# An antibody Fv against a heme-binding protein, mutation by mutation

The target was a heme-binding protein from Pseudomonadota: MSKMKQKLFAGFFAAGSMVVAFSAGAQVSTSGYVLPMNLALQGALEAVQTCAAKGYDVTATVVDVAGTPQVVLRGDHATIHTKDTAYRKAYTIVTMGPIFHLDVTSQFLDTLAKYPPLAAQGLAATPNVLALPGGAAIKVHDEIVAGIGVGGSPGGDKDEACAKAGVAKIQAGLPH

The starting binder was an antibody Fv: VH: QVQLQESGPGLVKPSQTLSLTCSFSGFSLSNDYYILGWIRQPSGKGLEWLAYIEDSGDTYYNPSLKSRLTISKDTSKNQVSLKITSVTAADTAVYFCARGSVPYFEYWGQGTLVTVSS VL: DIQMTQSTSSLSASVGDRVTITCRASQRVGIFVAWYQQKPGKAVKLLIYYASTLQSGVPSRFSGSGSGTDYTLTISSLQQEDFATYFCQQYYKNTVTFGQGTKLEIK

Folding the sequences together gives this model.
Amino acid sequence: MSKMKQKLFAGFFAAGSMVVAFSAGAQVSTSGYVLPMNLALQGALEAVQTCAAKGYDVTATVVDVAGTPQVVLRGDHATIHTKDTAYRKAYTIVTMGPIFHLDVTSQFLDTLAKYPPLAAQGLAATPNVLALPGGAAIKVHDEIVAGIGVGGSPGGDKDEACAKAGVAKIQAGLPH
Amino acid sequence: QVQLQESGPGLVKPSQTLSLTCSFSGFSLSNDYYILGWIRQPSGKGLEWLAYIEDSGDTYYNPSLKSRLTISKDTSKNQVSLKITSVTAADTAVYFCARGSVPYFEYWGQGTLVTVSS
Amino acid sequence: DIQMTQSTSSLSASVGDRVTITCRASQRVGIFVAWYQQKPGKAVKLLIYYASTLQSGVPSRFSGSGSGTDYTLTISSLQQEDFATYFCQQYYKNTVTFGQGTKLEIK
């Protein structure tokens, strides 16, 4: 329930409708933390190996807060389209994640389901955005500082499990 | 810090359902990627994997026991449960819960003994 | 089912010895093998994962090798605290199978 101080769309909420209150001023890069290449590599490798242990041939990509690739690991036998899908899932989490407070890209699909279809299509059509499960945020003090995307398993939910495994692997090496 | 504690009935009669609970702290199965599994060890014997559950809710079972096993989680209580139906004396063992981030297990509970006896 | 066989059920050794424990998979499992140490009254401890990667906090005298069907755990210079039972485990394709265990005893 939207309780108080809901200024968003005042004419839209004349009768106290529930609105999930997100910060209108979502910000990136406020900590100044830059994920070291060695941690990015460890996260991507763990994501690929977790999926490989399950029998899935995937690509894992880690991007910085600008969406610039830092590490790209194409697992053995991963198909060429995973170069693009892994990147776009990582891009999606570092761009849409700060706006909608996402941990994973499957939560972006939940967000889009709340919008009218035309608005949801417009957000999903943003260049380099891919509204599919398989991306996970790397966070320091609740700030997204990088993103990992995985593509190539037989479902985006399985890609996302591997991306989360990559994040979990490096968690101890991040600032507290 | 990570802690895992098994609880179970201690003694179960043949043909009944054995219910086990793993209570955990220091991590979440709703926001953090981890798997939780059950492994058992009959007295003087080796380790036998039973099942694991992922944070997604996906479940995986030992194929030889699958028809008798159900693993589930209650993320609000930080618990994972295992049920084993139609137990026999062969189900007498120490039951461990264990956490991994992938299919190997980094942290293990101390185990709880379950005896199946009339 | 993928079976993991530890053909040696127990080994006797002295402090300072180099010890090798073997494990054979019934089919190829790649690097998806882990090793565990179990002592009475203690929690089971992960030593090695991905066949050869040392778990954080495990002494460097432990090492693992193998990538097909034959896997080894090596302790380069045995210490008093290393007398325990050791299990291999495969974790390929969403299945988990343990070896029977090898008990390492003082000579």

None of these binders was made or assayed; all structures and binding effects are computed predictions. Numbering runs sequentially along each chain. Binder residues are marked VH or VL, and unmarked residues belong to the target.

The site was largely helical and comprised two stretches of the target. In the first, Glu46 to Tyr56, the small side chains of Ala52 and Ala53 offered a surface for VL Phe32, while Lys54 formed a salt bridge with VH Glu54. In the second, VH Tyr33 lay against Ala161, Lys164 and Ala165, and VH Asp55 paired with Lys164. Each variant was compared with the current lead, initially the starting Fv.

## Round 1: VH Tyr33Phe/Glu54Tyr

For the VH Tyr33Phe/Glu54Tyr variant, predicted binding deteriorated sharply. One mutation removed the hydroxyl from the ring lying against Ala161, Lys164 and Ala165, and the other removed the carboxylate that had paired with Lys54. The variant could not be placed reliably on the target, and either change could have been responsible.

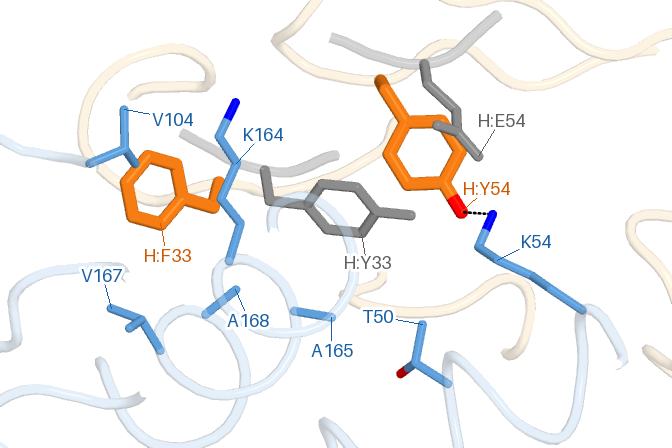
VH Tyr33Phe/Glu54Tyr near Lys54, Lys164 and Ala165, with old side chains in gray, new ones in orange and target residues in blue. Dashes in these pictures mark polar contacts in a single prediction; the description keeps to bonds found in a majority of the models.

## Round 2: VL Phe32Leu/Tyr92His

In the calculations, VL Phe32Leu/Tyr92His appeared to compromise binding severely. VL Phe32 had covered Ala52 and Ala53, which VL Tyr92 only grazed. Losing the flat phenyl ring was a plausible cause, but with two mutations and no dependable model of the complex, their effects could not be separated.

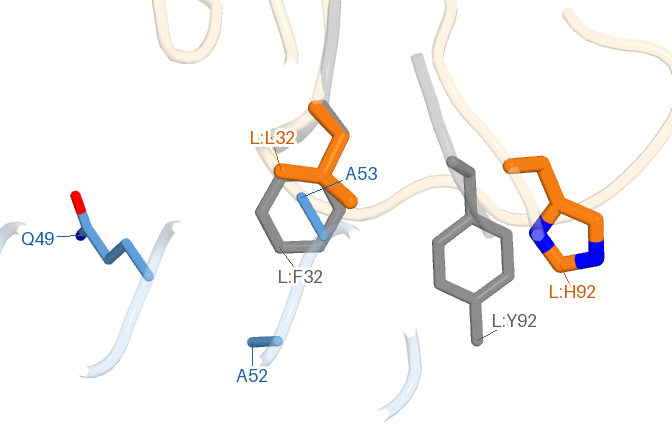
VL Phe32Leu/Tyr92His, superimposed on the earlier design's pose, beside Gln49, Ala52 and Ala53.

## Round 3: VL Tyr49Phe

According to the model, VL Tyr49Phe probably impaired recognition of the target. This framework tyrosine had made a hydrogen bond to Lys169, whereas phenylalanine, lacking the hydroxyl, kept only marginal contact. VH Asp58 also moved away from the like-charged Asp157, but any relief there apparently failed to make up for the lost bond.

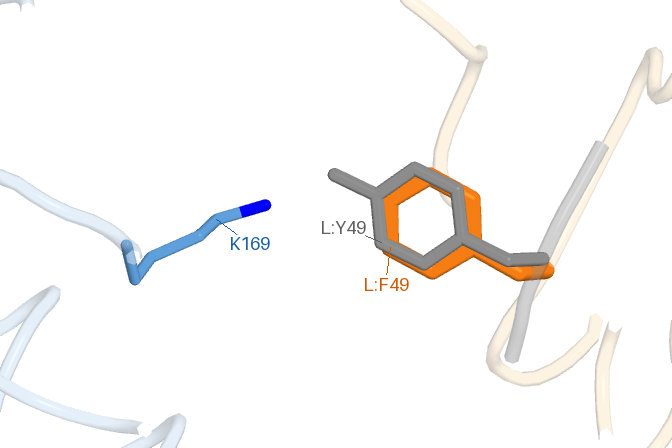
VL Tyr49Phe beside Lys169.

## Round 4: VL Phe32Tyr

In mutant VL Phe32Tyr, predicted binding was greatly diminished. The mutation merely added a hydroxyl to the ring covering Ala52 and Ala53, yet no well-defined complex emerged. A close fit against alanine methyl groups may have left neither room nor a hydrogen-bonding partner for a polar atom.

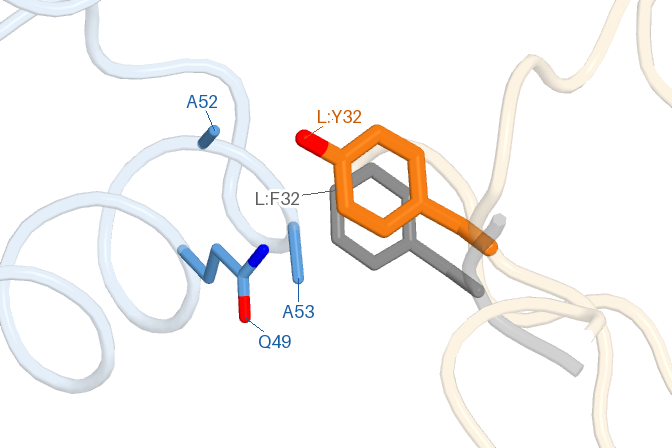
VL Phe32Tyr with Gln49, Ala52 and Ala53.

## Round 5: VL Phe32Val

The expected affinity of VL Phe32Val showed a steep decline from the current lead. Its contacts could not be assigned with confidence, but short, branched valine was unlikely to span both alanines as the ring had. Together with the tyrosine result, this suggested that the position required both the shape and the nonpolar character of phenylalanine.

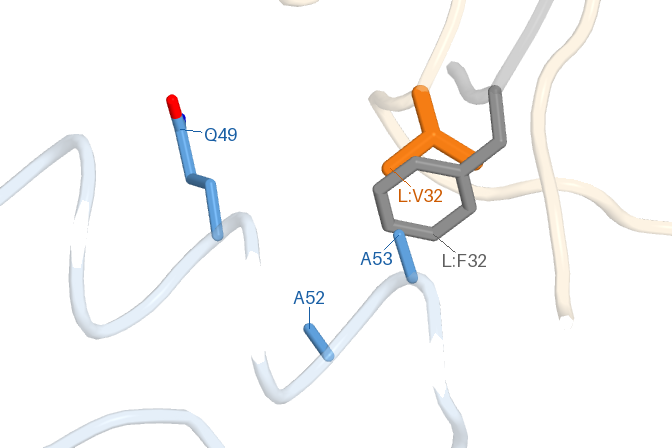
VL Phe32Val facing Gln49, Ala52 and Ala53.

## Round 6: VH Glu54Asp

The binder bearing VH Glu54Asp was predicted to hold the target far less well than the current lead. Aspartate kept the negative charge but was one methylene shorter, perhaps too short to maintain the salt bridge with Lys54. No trustworthy bound structure was obtained to confirm this.

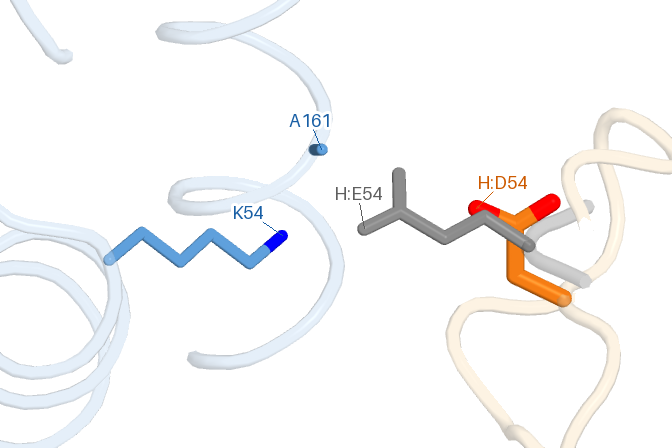
VH Glu54Asp near Lys54 and Ala161.

## Round 7: VH Ser101Val/Val102His

For the VH Ser101Val/Val102His variant, modelled binding persisted essentially unchanged. VH Val101 reached Ala165 and Ala168, where serine had made no stable contact, and VH His102 retained the packing against Thr50. Elsewhere, VL Asn94 gained a hydrogen bond to Lys54, but VH Asp58 lost its salt bridge with Lys158 and VL Tyr91 loosened from Ala53. Gains and losses may have cancelled, and the starting Fv remained the current lead.

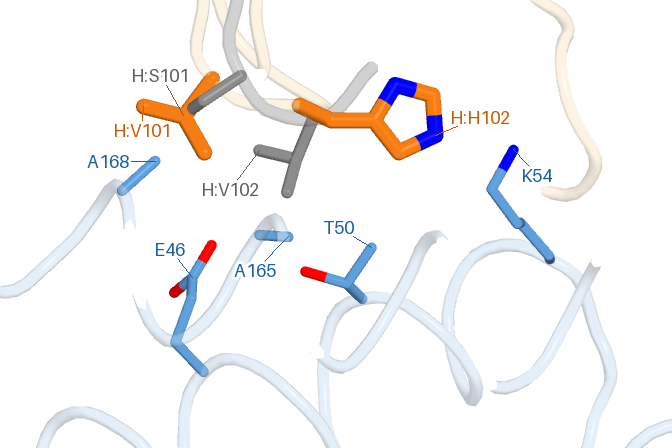
VH Ser101Val/Val102His with Thr50, Ala165 and Ala168.

## Round 8: VH Tyr104Arg

In the calculations, VH Tyr104Arg appeared to boost binding. The CDR-H3 tyrosine had scarcely reached Glu46, whereas the long, positively charged arginine formed a salt bridge with it. This pairing presumably outweighed the proximity of the like-charged Lys169 and the loss of two contacts, VH Tyr33 with Ala161 and VH Asp58 with Lys158. VH Asp58 also drew away from Asp157. The variant became the current lead.

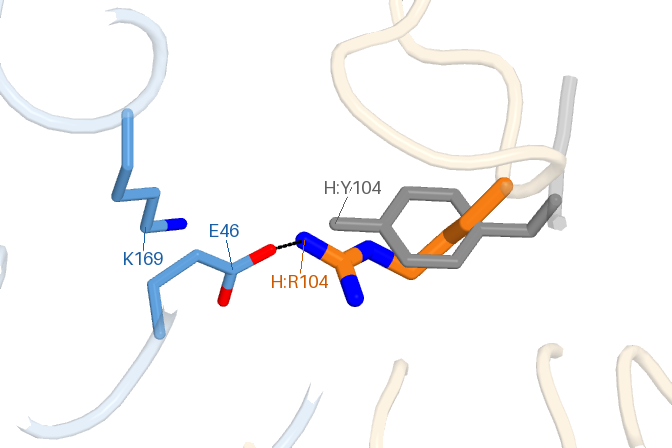
VH Tyr104Arg with Glu46 and Lys169.

## Round 9: VH Val102Ile/VL Asn94Phe

According to the model, VH Val102Ile/VL Asn94Phe probably left recognition about as it was. Isoleucine rested on Thr50 just as valine had, and phenylalanine lay against Lys54, which the asparagine only brushed in the current lead. The added contact brought no evident net benefit, and the pair was not carried forward.

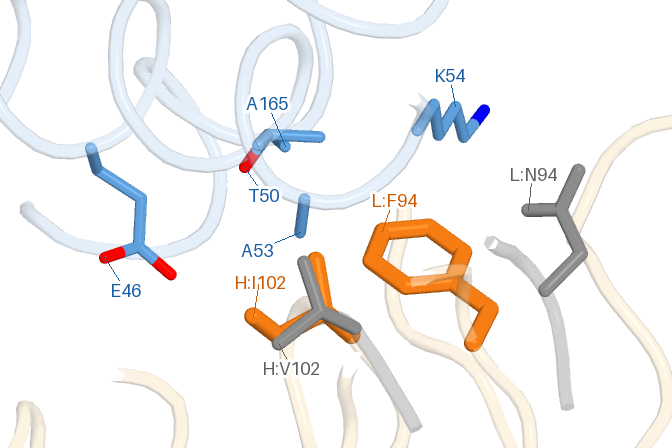
VH Val102Ile/VL Asn94Phe near Thr50, Ala53 and Lys54.

## Round 10: VH Glu106Ala/VL Asn94Phe

In mutant VH Glu106Ala/VL Asn94Phe, predicted binding was enhanced. The phenylalanine again met Lys54, whose methylene groups can support an aromatic ring. The alanine gave up the glutamate's slight contact with Lys169, and VH Tyr33 gained packing against Ala168. Comparison with round 9 hinted that the alanine contributed, but neither mutation was examined alone. Both entered the current lead.

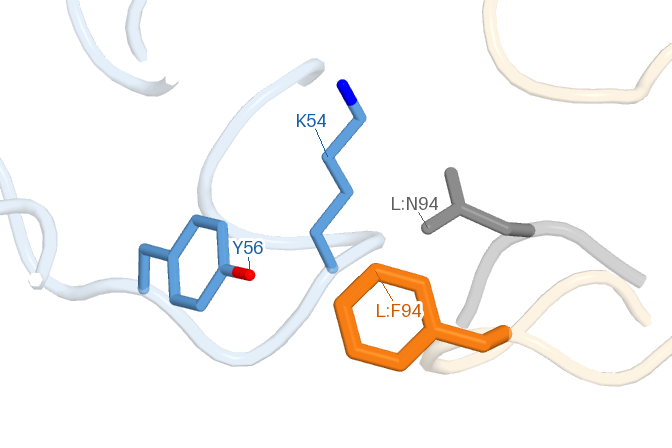
VL Asn94Phe beside Lys54 and Tyr56.

## Round 11: VL Tyr91Thr

The expected affinity of VL Tyr91Thr showed an improvement over the current lead. Both residues only skimmed Ala53, so direct contact did not explain the result. The smaller side chain may have let its neighbours settle: VL Tyr92 closed onto Ala53 and VH Val102 shifted from Thr50 to Lys54, although VH Tyr33 left Ala168. The mutation was kept.

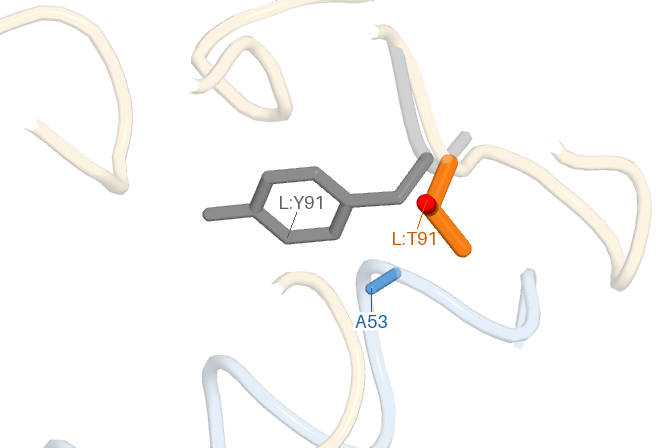
VL Tyr91Thr next to Ala53.

## Round 12: VH Asp32Ser/Leu36Ala

The binder bearing VH Asp32Ser/Leu36Ala was predicted to hold the target about as well as the current lead. Neither CDR-H1 position made a lasting target contact before or after mutation, consistent with the neutral outcome. These smaller side chains were not adopted.

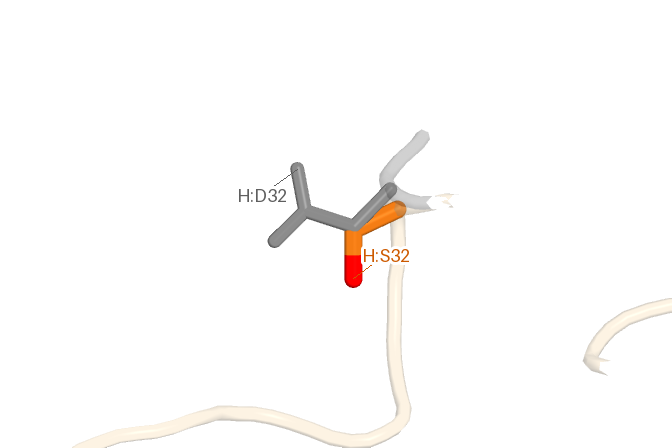
VH Asp32Ser, with no target residue close enough to be drawn.

## Round 13: VL Lys93Asp

For the VL Lys93Asp variant, computed binding deteriorated greatly. The lysine had rested against Gly55 and shared a backbone-to-backbone hydrogen bond with Ala53. Aspartate kept only a glancing contact with Ala53, and the adjacent VL Tyr92 lost its packing there too. Although that bond used main-chain atoms, a shorter, oppositely charged side chain probably disturbed the loop geometry supporting it.

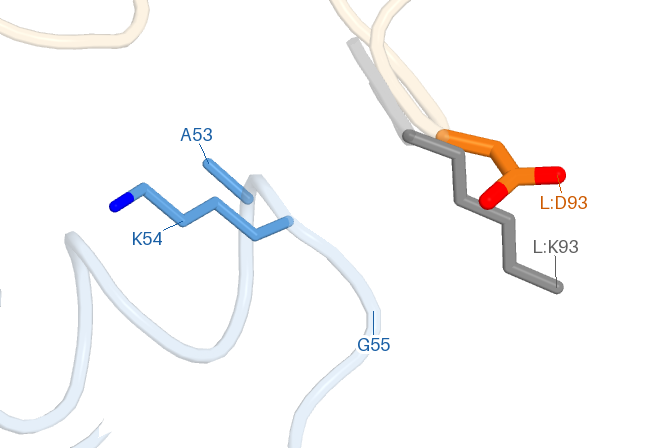
VL Lys93Asp alongside Ala53, Lys54 and Gly55.

## Round 14: VH Arg104Tyr/VL Phe94Trp

In the calculations, VH Arg104Tyr/VL Phe94Trp appeared to compromise binding. Restoring tyrosine removed the salt bridge with Glu46. VL Phe94 had by now engaged both Lys54 and Tyr56; tryptophan kept only the former but added a backbone hydrogen bond with Ala53. VL Phe32 also reached Gln49, while VL Tyr92 slipped off Ala53. Given round 8, the missing salt bridge was the likelier cause, although the tryptophan's own effect was unresolved. Neither mutation was kept.

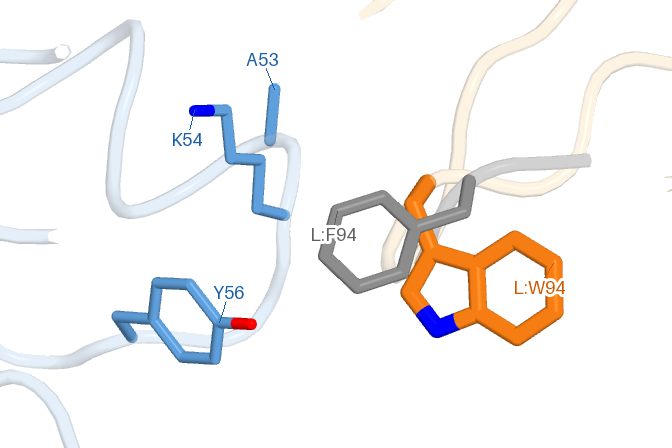
VL Phe94Trp with Ala53, Lys54 and Tyr56.

## Round 15: VH Asp32Tyr/VL Thr91Leu

According to the model, VH Asp32Tyr/VL Thr91Leu probably enhanced recognition. The large tyrosine reached Gln171 from a position where neither aspartate nor serine had made stable contact. Leucine, like threonine, hardly touched Ala53, and VH Val102 regained its packing against Thr50. The wider interface was a reasonable explanation, but an indirect contribution from leucine could not be excluded. Both mutations were retained.

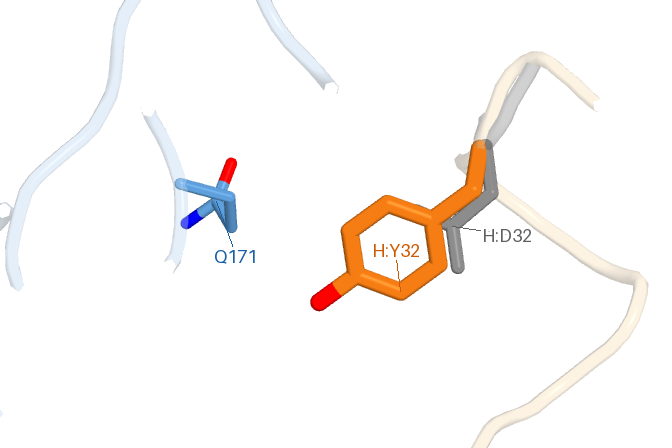
VH Asp32Tyr beside Gln171.

## The final design and what the target favored

The round 15 variant was the best overall, with predicted binding far better than that of the starting Fv. It differed from the start by VH Asp32Tyr/Tyr104Arg/Glu106Ala and VL Tyr91Leu/Asn94Phe.

Its sequence was: VH: QVQLQESGPGLVKPSQTLSLTCSFSGFSLSNYYYILGWIRQPSGKGLEWLAYIEDSGDTYYNPSLKSRLTISKDTSKNQVSLKITSVTAADTAVYFCARGSVPRFAYWGQGTLVTVSS VL: DIQMTQSTSSLSASVGDRVTITCRASQRVGIFVAWYQQKPGKAVKLLIYYASTLQSGVPSRFSGSGSGTDYTLTISSLQQEDFATYFCQQLYKFTVTFGQGTKLEIK

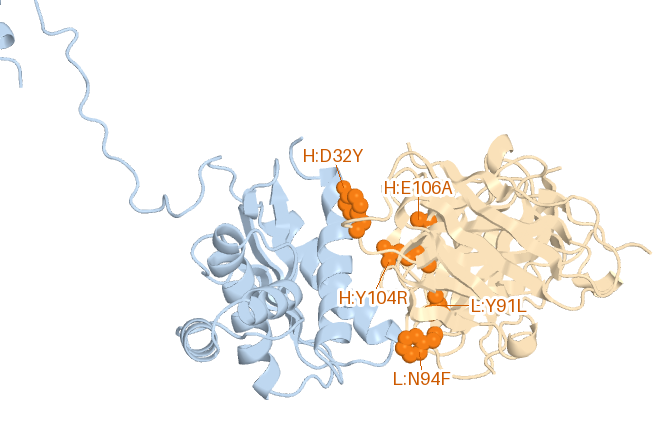
The final complex, with the target in pale blue, the binder in pale orange and side chains that differ from the start as orange spheres.

The predictions favored nonpolar cover for the target's alanines: phenylalanine at VL 32 over Ala52 and Ala53, supported by VL Tyr92 and VH Pro103, and the ring of VH Tyr33 over Ala161 and Ala165. Around these patches they favored charged side chains long enough to reach their partners, with glutamate at VH 54 for Lys54 and arginine at VH 104 for Glu46, alongside the unvaried VH Asp55 for Lys164. Hydrogen bonds tied VL Tyr49 to Lys169, VL Tyr50 to Glu46 and Thr50, and the backbone of VL Lys93 to Ala53.

Aromatic residues at VH 32 and VL 94 and alanine at VH 106 were favored only as members of pairs, while VL 91 seemed to suit something smaller than tyrosine. The predictions argued against replacing VL Phe32, shortening VH Glu54, removing the hydroxyl of VL Tyr49, placing aspartate at VL 93 or giving up the salt bridge to Glu46.